A tyrosine set among the charged side chains of a helix marks this site on a CARD domain-containing protein from Clostridia. The binder is an antibody Fv, and both of its chains touch that ring. All structures here are predicted, and every statement about binding is computed from them rather than measured.

Target sequence: MDIFKILNNDIEGLNEEEREFAENFNETLREKIIDELAIYETNELIKDLKSDEEIFREKIEYIFIYGKKGYNKMPTKALIDIYLDKKNEGDFINLIESLSEI

Starting Fv: VH: QVQLVQSGAEVKKPGASVKVSCKASGYTLTSDSIHWVRQAPGQGLEWMGRINPNRGNIKYAPRLQDRVTMTRDTSTSTVYMELSSLRSEDTAVYYCARSYLLNIYYWGQGTTVTVSS VL: DVVMTQSPLSLPVTLGQPASISCKSSQSLPATIFFTAVNWFQQRPGQSPRRLIYEVSKRDSGVPDRFSGSGSGTDFTLKISRVEAEDVGVYYCMQGNHTPYTFGQGTRLEIK

Modelled complex:
């Protein structure tokens, strides 16, 4: 299994079945990563509110003032890089393995 | 322009208290905060705490929370830092610094506090 | 507490040559595109600190473009593309994402 080609959207040379599997895999992976990152950021904001209300307020104010693209507007490679930074390689491998079973 | 002007140098004995003022001039935003940071001679920077003078929210560094008190006077745009039970290791330059959205962007001139027996 | 570790602590540089200062945090700072409060300050001899960089890579007003910041996660860098005599001083990184706010130990930049 060439997971690196799938993750890098390198689908040249795949037949129709392999290409469809790769596209579904990448779509599901994106959805799972985005969900976990959104939960992570939400939990961090809750911690901020409990520990130092000013940090919580200024993070929210920053978002309102500058606005940012959501995770749904990022390429999958960028999402994987953020995931590995916030989580760890073991969590990522477990996530990949869970998708391969389906 | 934004300026932070601190009170003058102080010489204190161990066990005393010191109160340093920091007057902000220029406009302020509701989210502006004033931090206190000290620097012992030849040493690095140590964060002591922060007060938002408009909202009144205060956070002290855990290591100093039993000895430091931060207050404000909104009518004069001045914040104060009081450090009690002074020890010789409290000898330092004490800076106030202004932040916006968690980023410090301006520093006062510093106030030298010397604690000697 | 988030520990910020700078290297090198002493940085002798020839005029006109580049300089690079590393700052590593003991835990990942928010690496999202929304908010990372990593600042770099310059303290010239006998002066208060002055901000050079905020939000990892944003240069403060009036700071020459030879200064740049970069990084994410735990690794942050300040670069000076061409060192000038006026750059002598101590450089500090700081994080503002977690209380207490914490500073690196400082990097003393000297002209050799």
């Amino acid at each position: 299994m060439d997971i690196f080609k799938i993750l890098n959207n390198d689908i040249e040379g795949l037949n129709e079945e392999e290409r469809e599997f790769a596209e579904n895999f990448n779509e599901t992976l994106r959805e799972k990563i985005i969900d976990e990152l959104a939960i992570y950021e939400t939990n961090e904001l809750i911690k901020d509110l409990k520990s130092d209300e000013e940090i919580f307020r200024e993070k929210i104010e920053y978002i309102f003032i500058y606005g940012k693209k959501g995770y749904n507007k990022m390429p999958t490679k960028a999402l994987i890089d953020i995931y590995l930074d916030k989580k760890n390689e073991g969590d990522f491998i477990n996530l990949i393995e869970s998708l391969s079973e389906i | 322009q934004v300026q932070l002007v601190q009170s003058g140098a102080e010489v204190k004995k161990p066990g005393a208290s010191v109160k340093v003022s920091c007057k902000a001039s220029g406009y302020t935003l509701t989210s502006d905060s004033i931090h206190w940071v000290r620097q012992a001679p030849g040493q690095g920077l140590e964060w002591m705490g922060r007060i938002n003078p408009n909202r009144g929210n205060i956070k002290y560094a855990p290591r100093l929370q039993d000895r430091v008190t931060m207050t404000r006077d909104t009518s004069t745009s001045t914040v104060y830092m009081e450090l009690s039970s002074l020890r010789s290791e409290d000898t330092a330059v004490y800076y106030c610094a202004r932040s916006y959205l968690l980023n410090i962007y301006y520093w006062g001139q510093g106030t030298t506090v010397t604690v000697s027996s | 507490d988030v520990v910020m570790t700078q290297s090198p602590l002493s940085l002798p540089v020839t005029l006109g040559q580049p300089a690079s200062i590393s700052c590593k945090s003991s835990q990942s700072l928010p690496a999202t595109i929304f908010f990372t409060a990593v600042n770099w300050f310059q303290q010239r001899p006998g002066q208060s600190p002055r901000r050079l960089i905020y939000e990892v890579s944003k240069r403060d007003s009036g700071v020459p473009d030879r200064f740049s910041g970069s990084g994410s996660g735990t690794d942050f860098t300040l670069k000076i593309s061409r060192v000038e005599a006026e750059d002598v001083g101590v450089y500090y990184c700081m994080q503002g994402n977690h209380t207490p706010y914490t500073f690196g130990q400082g990097t003393r930049l000297e002209i050799k």

Numbering runs sequentially along each chain, and numbered residues without a heavy-chain or light-chain label belong to the target. The tyrosine is Tyr62. Heavy-chain CDR-H2 faces acidic Asp52, Glu54 and Glu61, while light-chain CDR-L1 reaches from Tyr62 toward Lys68 and Asp85. Each variant is compared with the baseline, the best design so far.

Heavy-chain R55Y+K59V is predicted to bind more weakly. In the starting Fv, the arginine forms salt bridges with Glu54 and Glu61, while the lysine lies against Asp52 and hydrogen-bonds to the Ser51 backbone. The variant cannot be placed reliably, but removing positive charge opposite an acidic surface is a plausible cause.

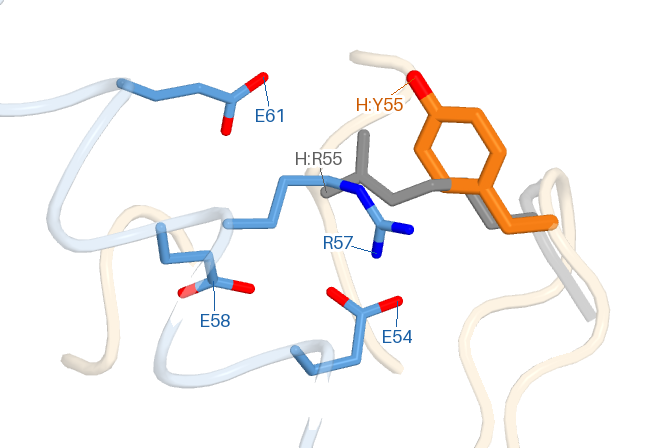
Heavy-chain R55Y is shown near Glu54, Arg57 and Glu61, with the old side chain gray, the new one orange and target residues blue. In every panel, a dashed line is a polar contact in that particular model; the discussion ignores those that don't recur across predictions.

Light-chain A31V ranks about the same, and the baseline stays. The alanine only grazes Lys86, and the valine finds no lasting partner, so the added hydrophobic surface seems to go unused.

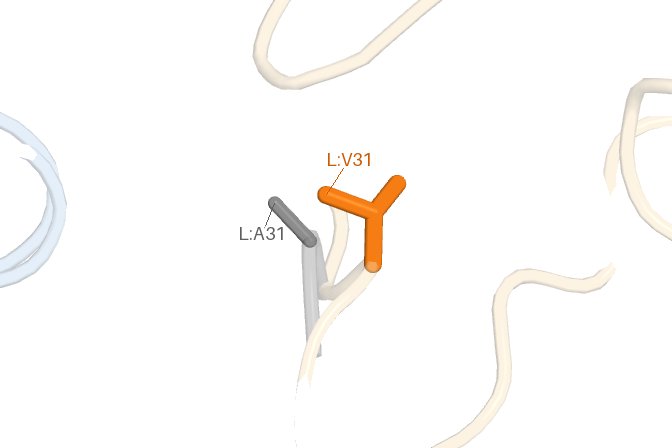
Light-chain A31V is shown with the old binder overlaid on the new pose and no target residue near enough to draw.

Heavy-chain N57T with light-chain F34Y leaves the ranking essentially unchanged. Threonine preserves the asparagine's hydrogen bond to Glu54. Where the phenylalanine merely brushes Lys68, the tyrosine rests against Glu41, Leu45, Lys59 and Ile63. These added contacts bring no evident benefit, and neither change is kept.

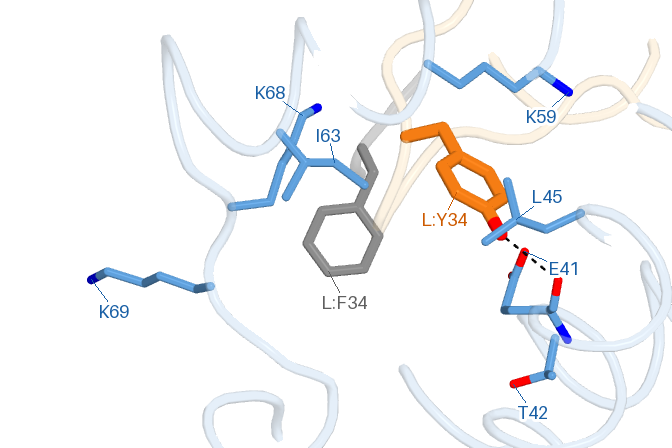
Light-chain F34Y is shown among Glu41, Leu45, Lys59, Ile63 and Lys68.

Light-chain F34V+K58R also ranks level with the baseline and is set aside. Valine exchanges the faint Lys68 contact for packing against Lys59, and arginine loses the lysine's marginal touch on Tyr62. The backbone of light-chain Asn97 gains a hydrogen bond to Lys59. Neither original side chain appears to contribute much.

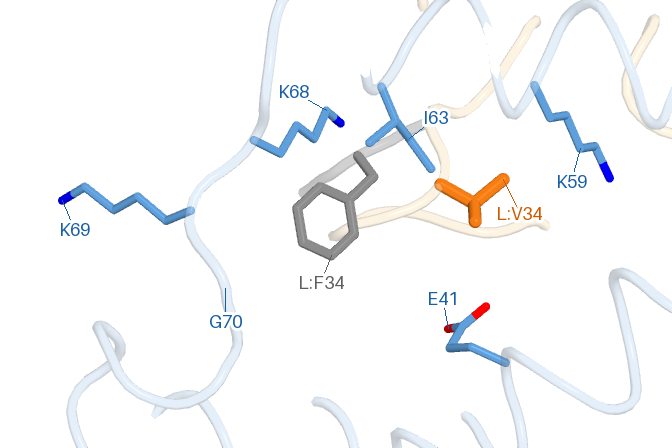
Light-chain F34V is shown near Lys59, Ile63 and Lys68.

Light-chain E55L makes no appreciable difference to predicted binding, so the glutamate stays. Leucine still lies against Tyr62 but cannot hydrogen-bond to it, which suggests that this bond is worth little or that the packing compensates.

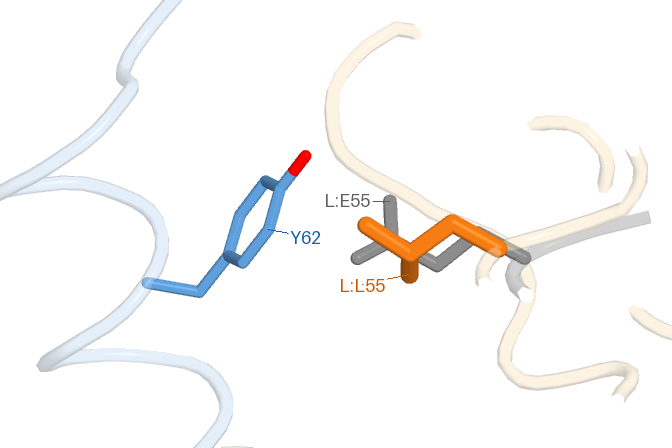
Light-chain E55L is shown beside Tyr62.

Heavy-chain R50N ranks worse. The arginine forms a salt bridge with Asp52 and leans on Glu54, whereas asparagine is shorter and neutral. The variant has no trustworthy modelled arrangement, but because the change is made alone, it points to a need for the arginine's charge or reach.

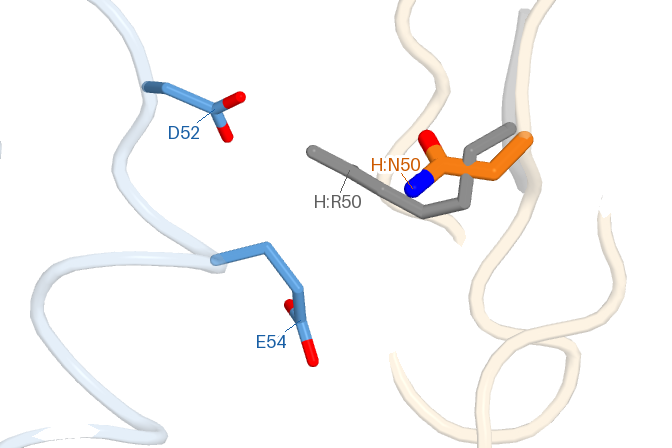
Heavy-chain R50N is shown with Asp52 and Glu54.

With heavy-chain R55Q+L102Y, the Fv is predicted to bind more weakly. Glutamine cannot reproduce the salt bridges to Glu54 and Glu61, and tyrosine may be too bulky for the leucine's place among Ile55, Glu58 and Lys59. Either could be responsible, and the modelled complex is too uncertain to show new contacts.

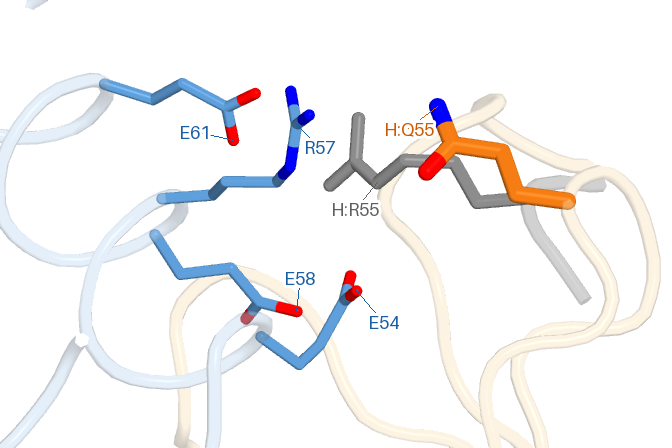
Heavy-chain R55Q is shown near Glu54, Arg57 and Glu61, with the variant overlaid on the earlier design's pose.

Light-chain F34Y+F35A ranks better and becomes the baseline. In place of a glancing contact with Lys68, the tyrosine hydrogen-bonds to Glu41 and packs against Lys59 and Ile63. The alanine still touches Tyr62 despite its size. Elsewhere, light-chain Ile33 gains contact with Ile63 and light-chain Tyr101 with Ile55, while heavy-chain Leu101 loses a backbone hydrogen bond to Glu58. The same tyrosine brings no gain in its earlier pairing, so removing the neighbouring ring may help the loop settle, although the alanine is not tested alone.

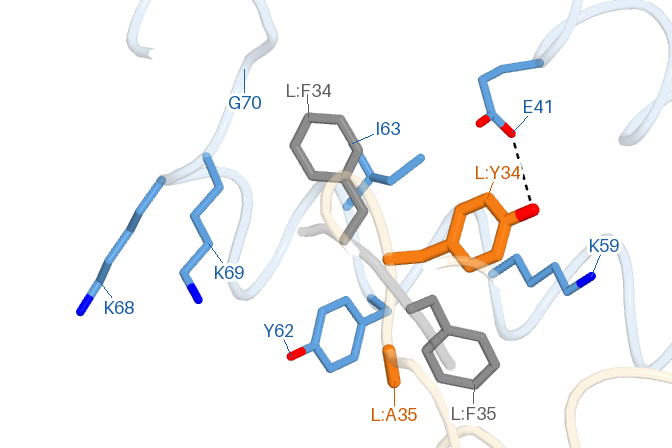
Light-chain F34Y+F35A is shown with Glu41, Lys59, Tyr62 and Ile63.

Light-chain I33F is predicted to bind far more tightly and is carried forward. Isoleucine contacts Glu41, Ile63 and Tyr71. Phenylalanine gives up Glu41 but spreads across Ile63, Lys68, Gly70, Tyr71 and Met74. Next to it, light-chain Thr32 gains hydrogen bonds to Lys68 and Lys86. A broad, flat ring probably fills this largely nonpolar pocket more completely than a branched side chain can.

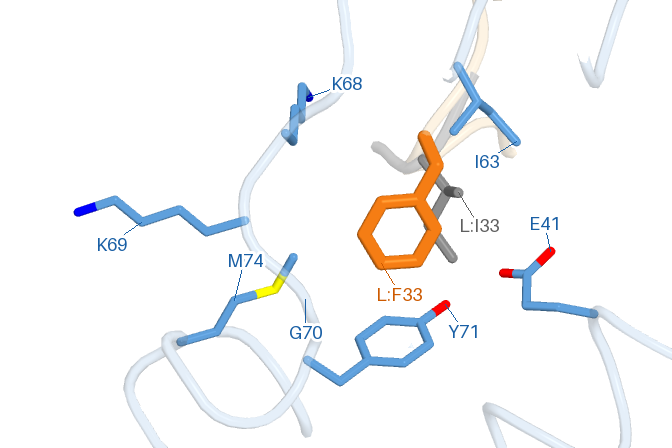
Light-chain I33F is shown among Ile63, Lys68, Gly70, Tyr71 and Met74.

Heavy-chain N52H with light-chain T32M+F33Y ranks worse. Histidine touches Glu54 without the asparagine's hydrogen bond. Methionine trades the threonine's bonds to Lys68 and Lys86 for contact with Met74 and Ile82. Tyrosine stays in the pocket and bonds to the backbone of Lys69 and Tyr71, but no longer meets Gly70 or Met74. The cost could lie in the lost hydrogen bonds or in the ring's altered fit.

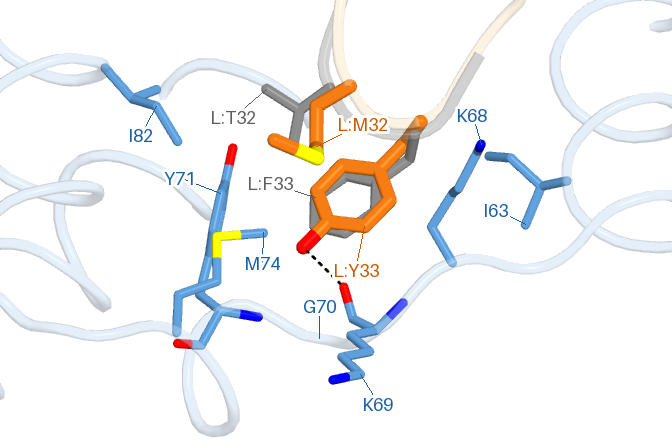
Light-chain T32M+F33Y is shown with Lys68, Lys69, Tyr71, Met74 and Ile82.

Combining heavy-chain S31I+R55I with light-chain A31D gives a variant predicted to bind far more weakly. The serine's hydrogen bond to Glu61 becomes simple packing. The isoleucine replacing arginine still touches Arg57, but the salt bridges to Glu54 and Glu61 are gone. Aspartate only skims Lys68. Leaving carboxylates without polar partners is the likeliest explanation, though no single change is isolated.

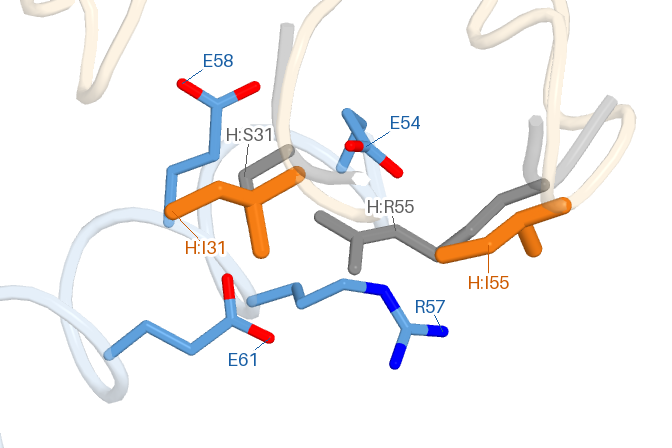
Heavy-chain S31I+R55I is shown with Glu54, Arg57, Glu58 and Glu61.

Heavy-chain R50N+L102H ranks far worse and yields no dependable model of the complex. The arginine that pairs with Asp52 is again removed, and a polar ring replaces the leucine beside Ile55. The drop is larger than for heavy-chain R50N alone, hinting that histidine adds a penalty, although the baselines differ.

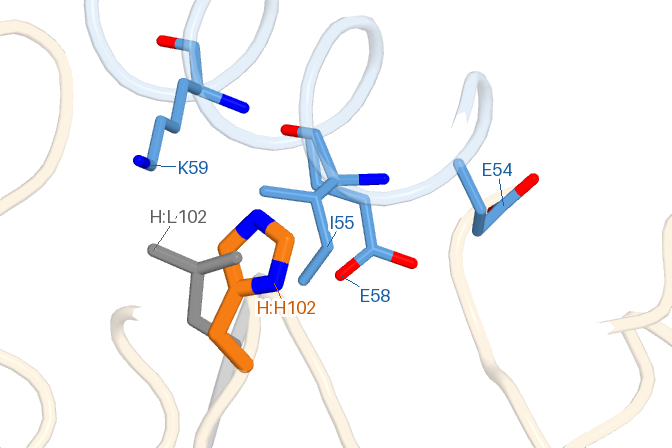
Heavy-chain L102H is shown near Ile55, Glu58 and Lys59, with the variant overlaid on the earlier design's pose.

For heavy-chain N57Y, predicted binding is about the same, and the asparagine stays. Tyrosine swaps the hydrogen bond to Glu54 for one to Glu53 and lies along Glu53, Glu54 and Arg57. Light-chain contacts with Lys68 and Ile55 lapse, perhaps offsetting that gain.

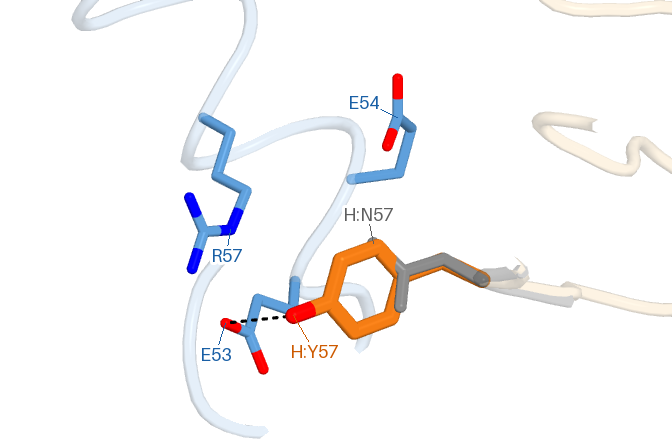
Heavy-chain N57Y is shown with Glu53, Glu54 and Arg57.

Light-chain A35W is predicted to bind much more weakly. Tryptophan keeps the alanine's contact with Tyr62 and adds Lys68, but light-chain Tyr34 loses Ile63 and light-chain Tyr101 loses Ile55. Bulk here seems to displace other side chains, which agrees with the improvement in the variant that removes phenylalanine from this position.

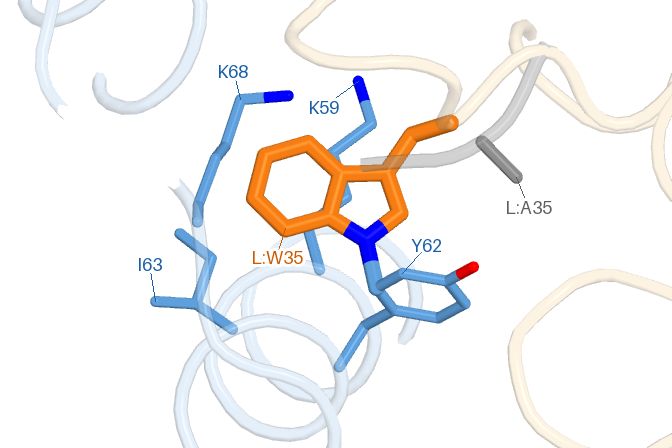
Light-chain A35W is shown with Lys59, Tyr62, Ile63 and Lys68.

Light-chain P30L+T32V+A35P ranks better, and all three changes enter the baseline. Leucine retains the old proline's backbone hydrogen bond and packing with Lys86 while extending to Ile82 and Asp85. Valine gives up the threonine's hydrogen bonds and nestles against Tyr71, Met74 and Ile82. The new proline maintains contact with Tyr62, and light-chain Tyr34 bonds to Glu41. Fuller coverage of the nonpolar surface around Ile82 may explain the gain, but the credit belongs to the set.

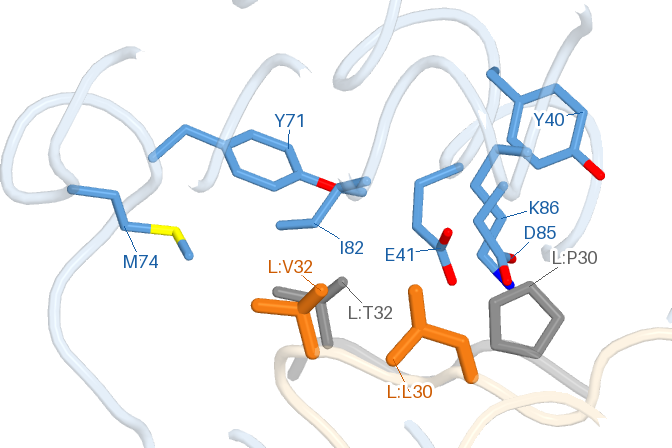
Light-chain P30L+T32V is shown with Tyr71, Met74, Ile82, Asp85 and Lys86.

Heavy-chain L102D with light-chain F33G ranks far worse. Aspartate keeps the backbone hydrogen bond to Glu58, but it loses the leucine's packing against Ile55 and Lys59 and puts a negative charge beside that glutamate. Glycine leaves the phenylalanine's pocket nearly empty. Both charge repulsion and lost packing are plausible costs.

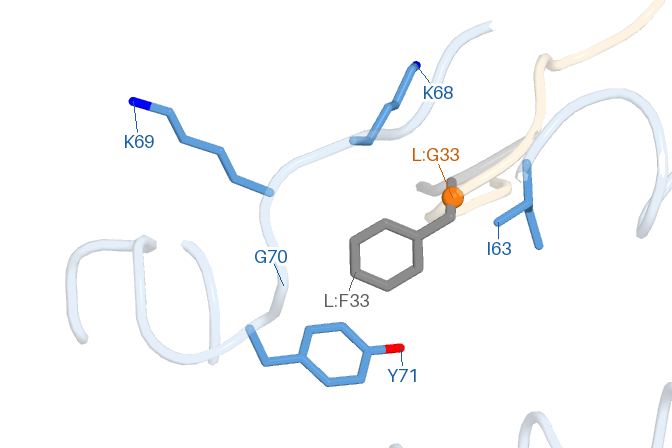
Light-chain F33G is shown with Ile63, Lys68, Gly70 and Tyr71.

Light-chain V32T+D60A+T99S ranks on a par with the baseline and is not adopted. Threonine loses Ile82 but restores a backbone hydrogen bond to Lys68. Neither the aspartate nor its alanine replacement steadily touches the target, and serine preserves the hydrogen bond to Asp52. Light-chain Val32 therefore seems replaceable.

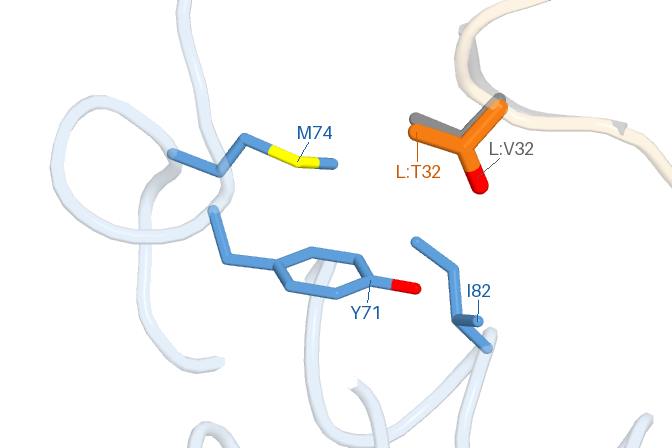
Light-chain V32T is shown with Tyr71, Met74 and Ile82.

The best design overall carries light-chain P30L+T32V+I33F+F34Y+F35P with an unchanged heavy chain, and it is predicted to bind far more tightly than the starting Fv.

Final Fv: VH: QVQLVQSGAEVKKPGASVKVSCKASGYTLTSDSIHWVRQAPGQGLEWMGRINPNRGNIKYAPRLQDRVTMTRDTSTSTVYMELSSLRSEDTAVYYCARSYLLNIYYWGQGTTVTVSS VL: DVVMTQSPLSLPVTLGQPASISCKSSQSLLAVFYPTAVNWFQQRPGQSPRRLIYEVSKRDSGVPDRFSGSGSGTDFTLKISRVEAEDVGVYYCMQGNHTPYTFGQGTRLEIK

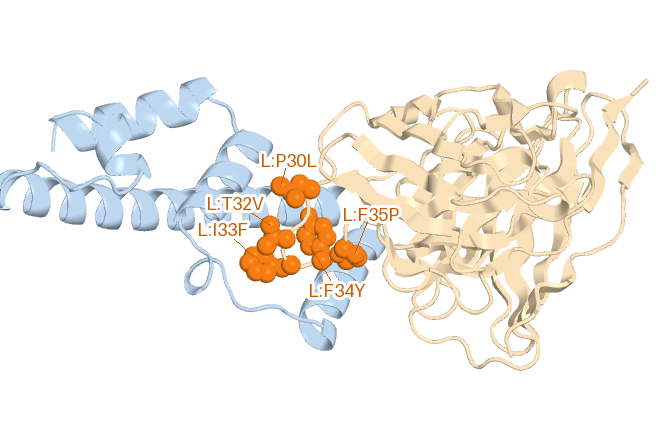
The whole final complex is shown with the target pale blue, the binder pale orange and side chains that differ from the start as orange spheres.

Against the acidic part of this target, the predictions favor long, positive side chains: heavy-chain Arg50 opposite Asp52, and heavy-chain Arg55 reaching Glu54 and Glu61. They also favor aliphatic heavy-chain Leu102 against Ile55 and Lys59. The evidence is most direct for heavy-chain Arg50, since the other two are changed only in combinations.

On the more nonpolar part, the clearest preference is for light-chain Phe33 in the pocket lined by Ile63 and Tyr71. The favored loop surrounds it with light-chain Leu30 near Ile82, valine or threonine at light-chain position 32, light-chain Tyr34 reaching Glu41, and a compact alanine or proline at light-chain position 35 beside Tyr62. The predictions argue against neutralizing the heavy-chain arginines, placing an acid next to Glu58, emptying the aromatic pocket, or putting a large ring at light-chain position 35.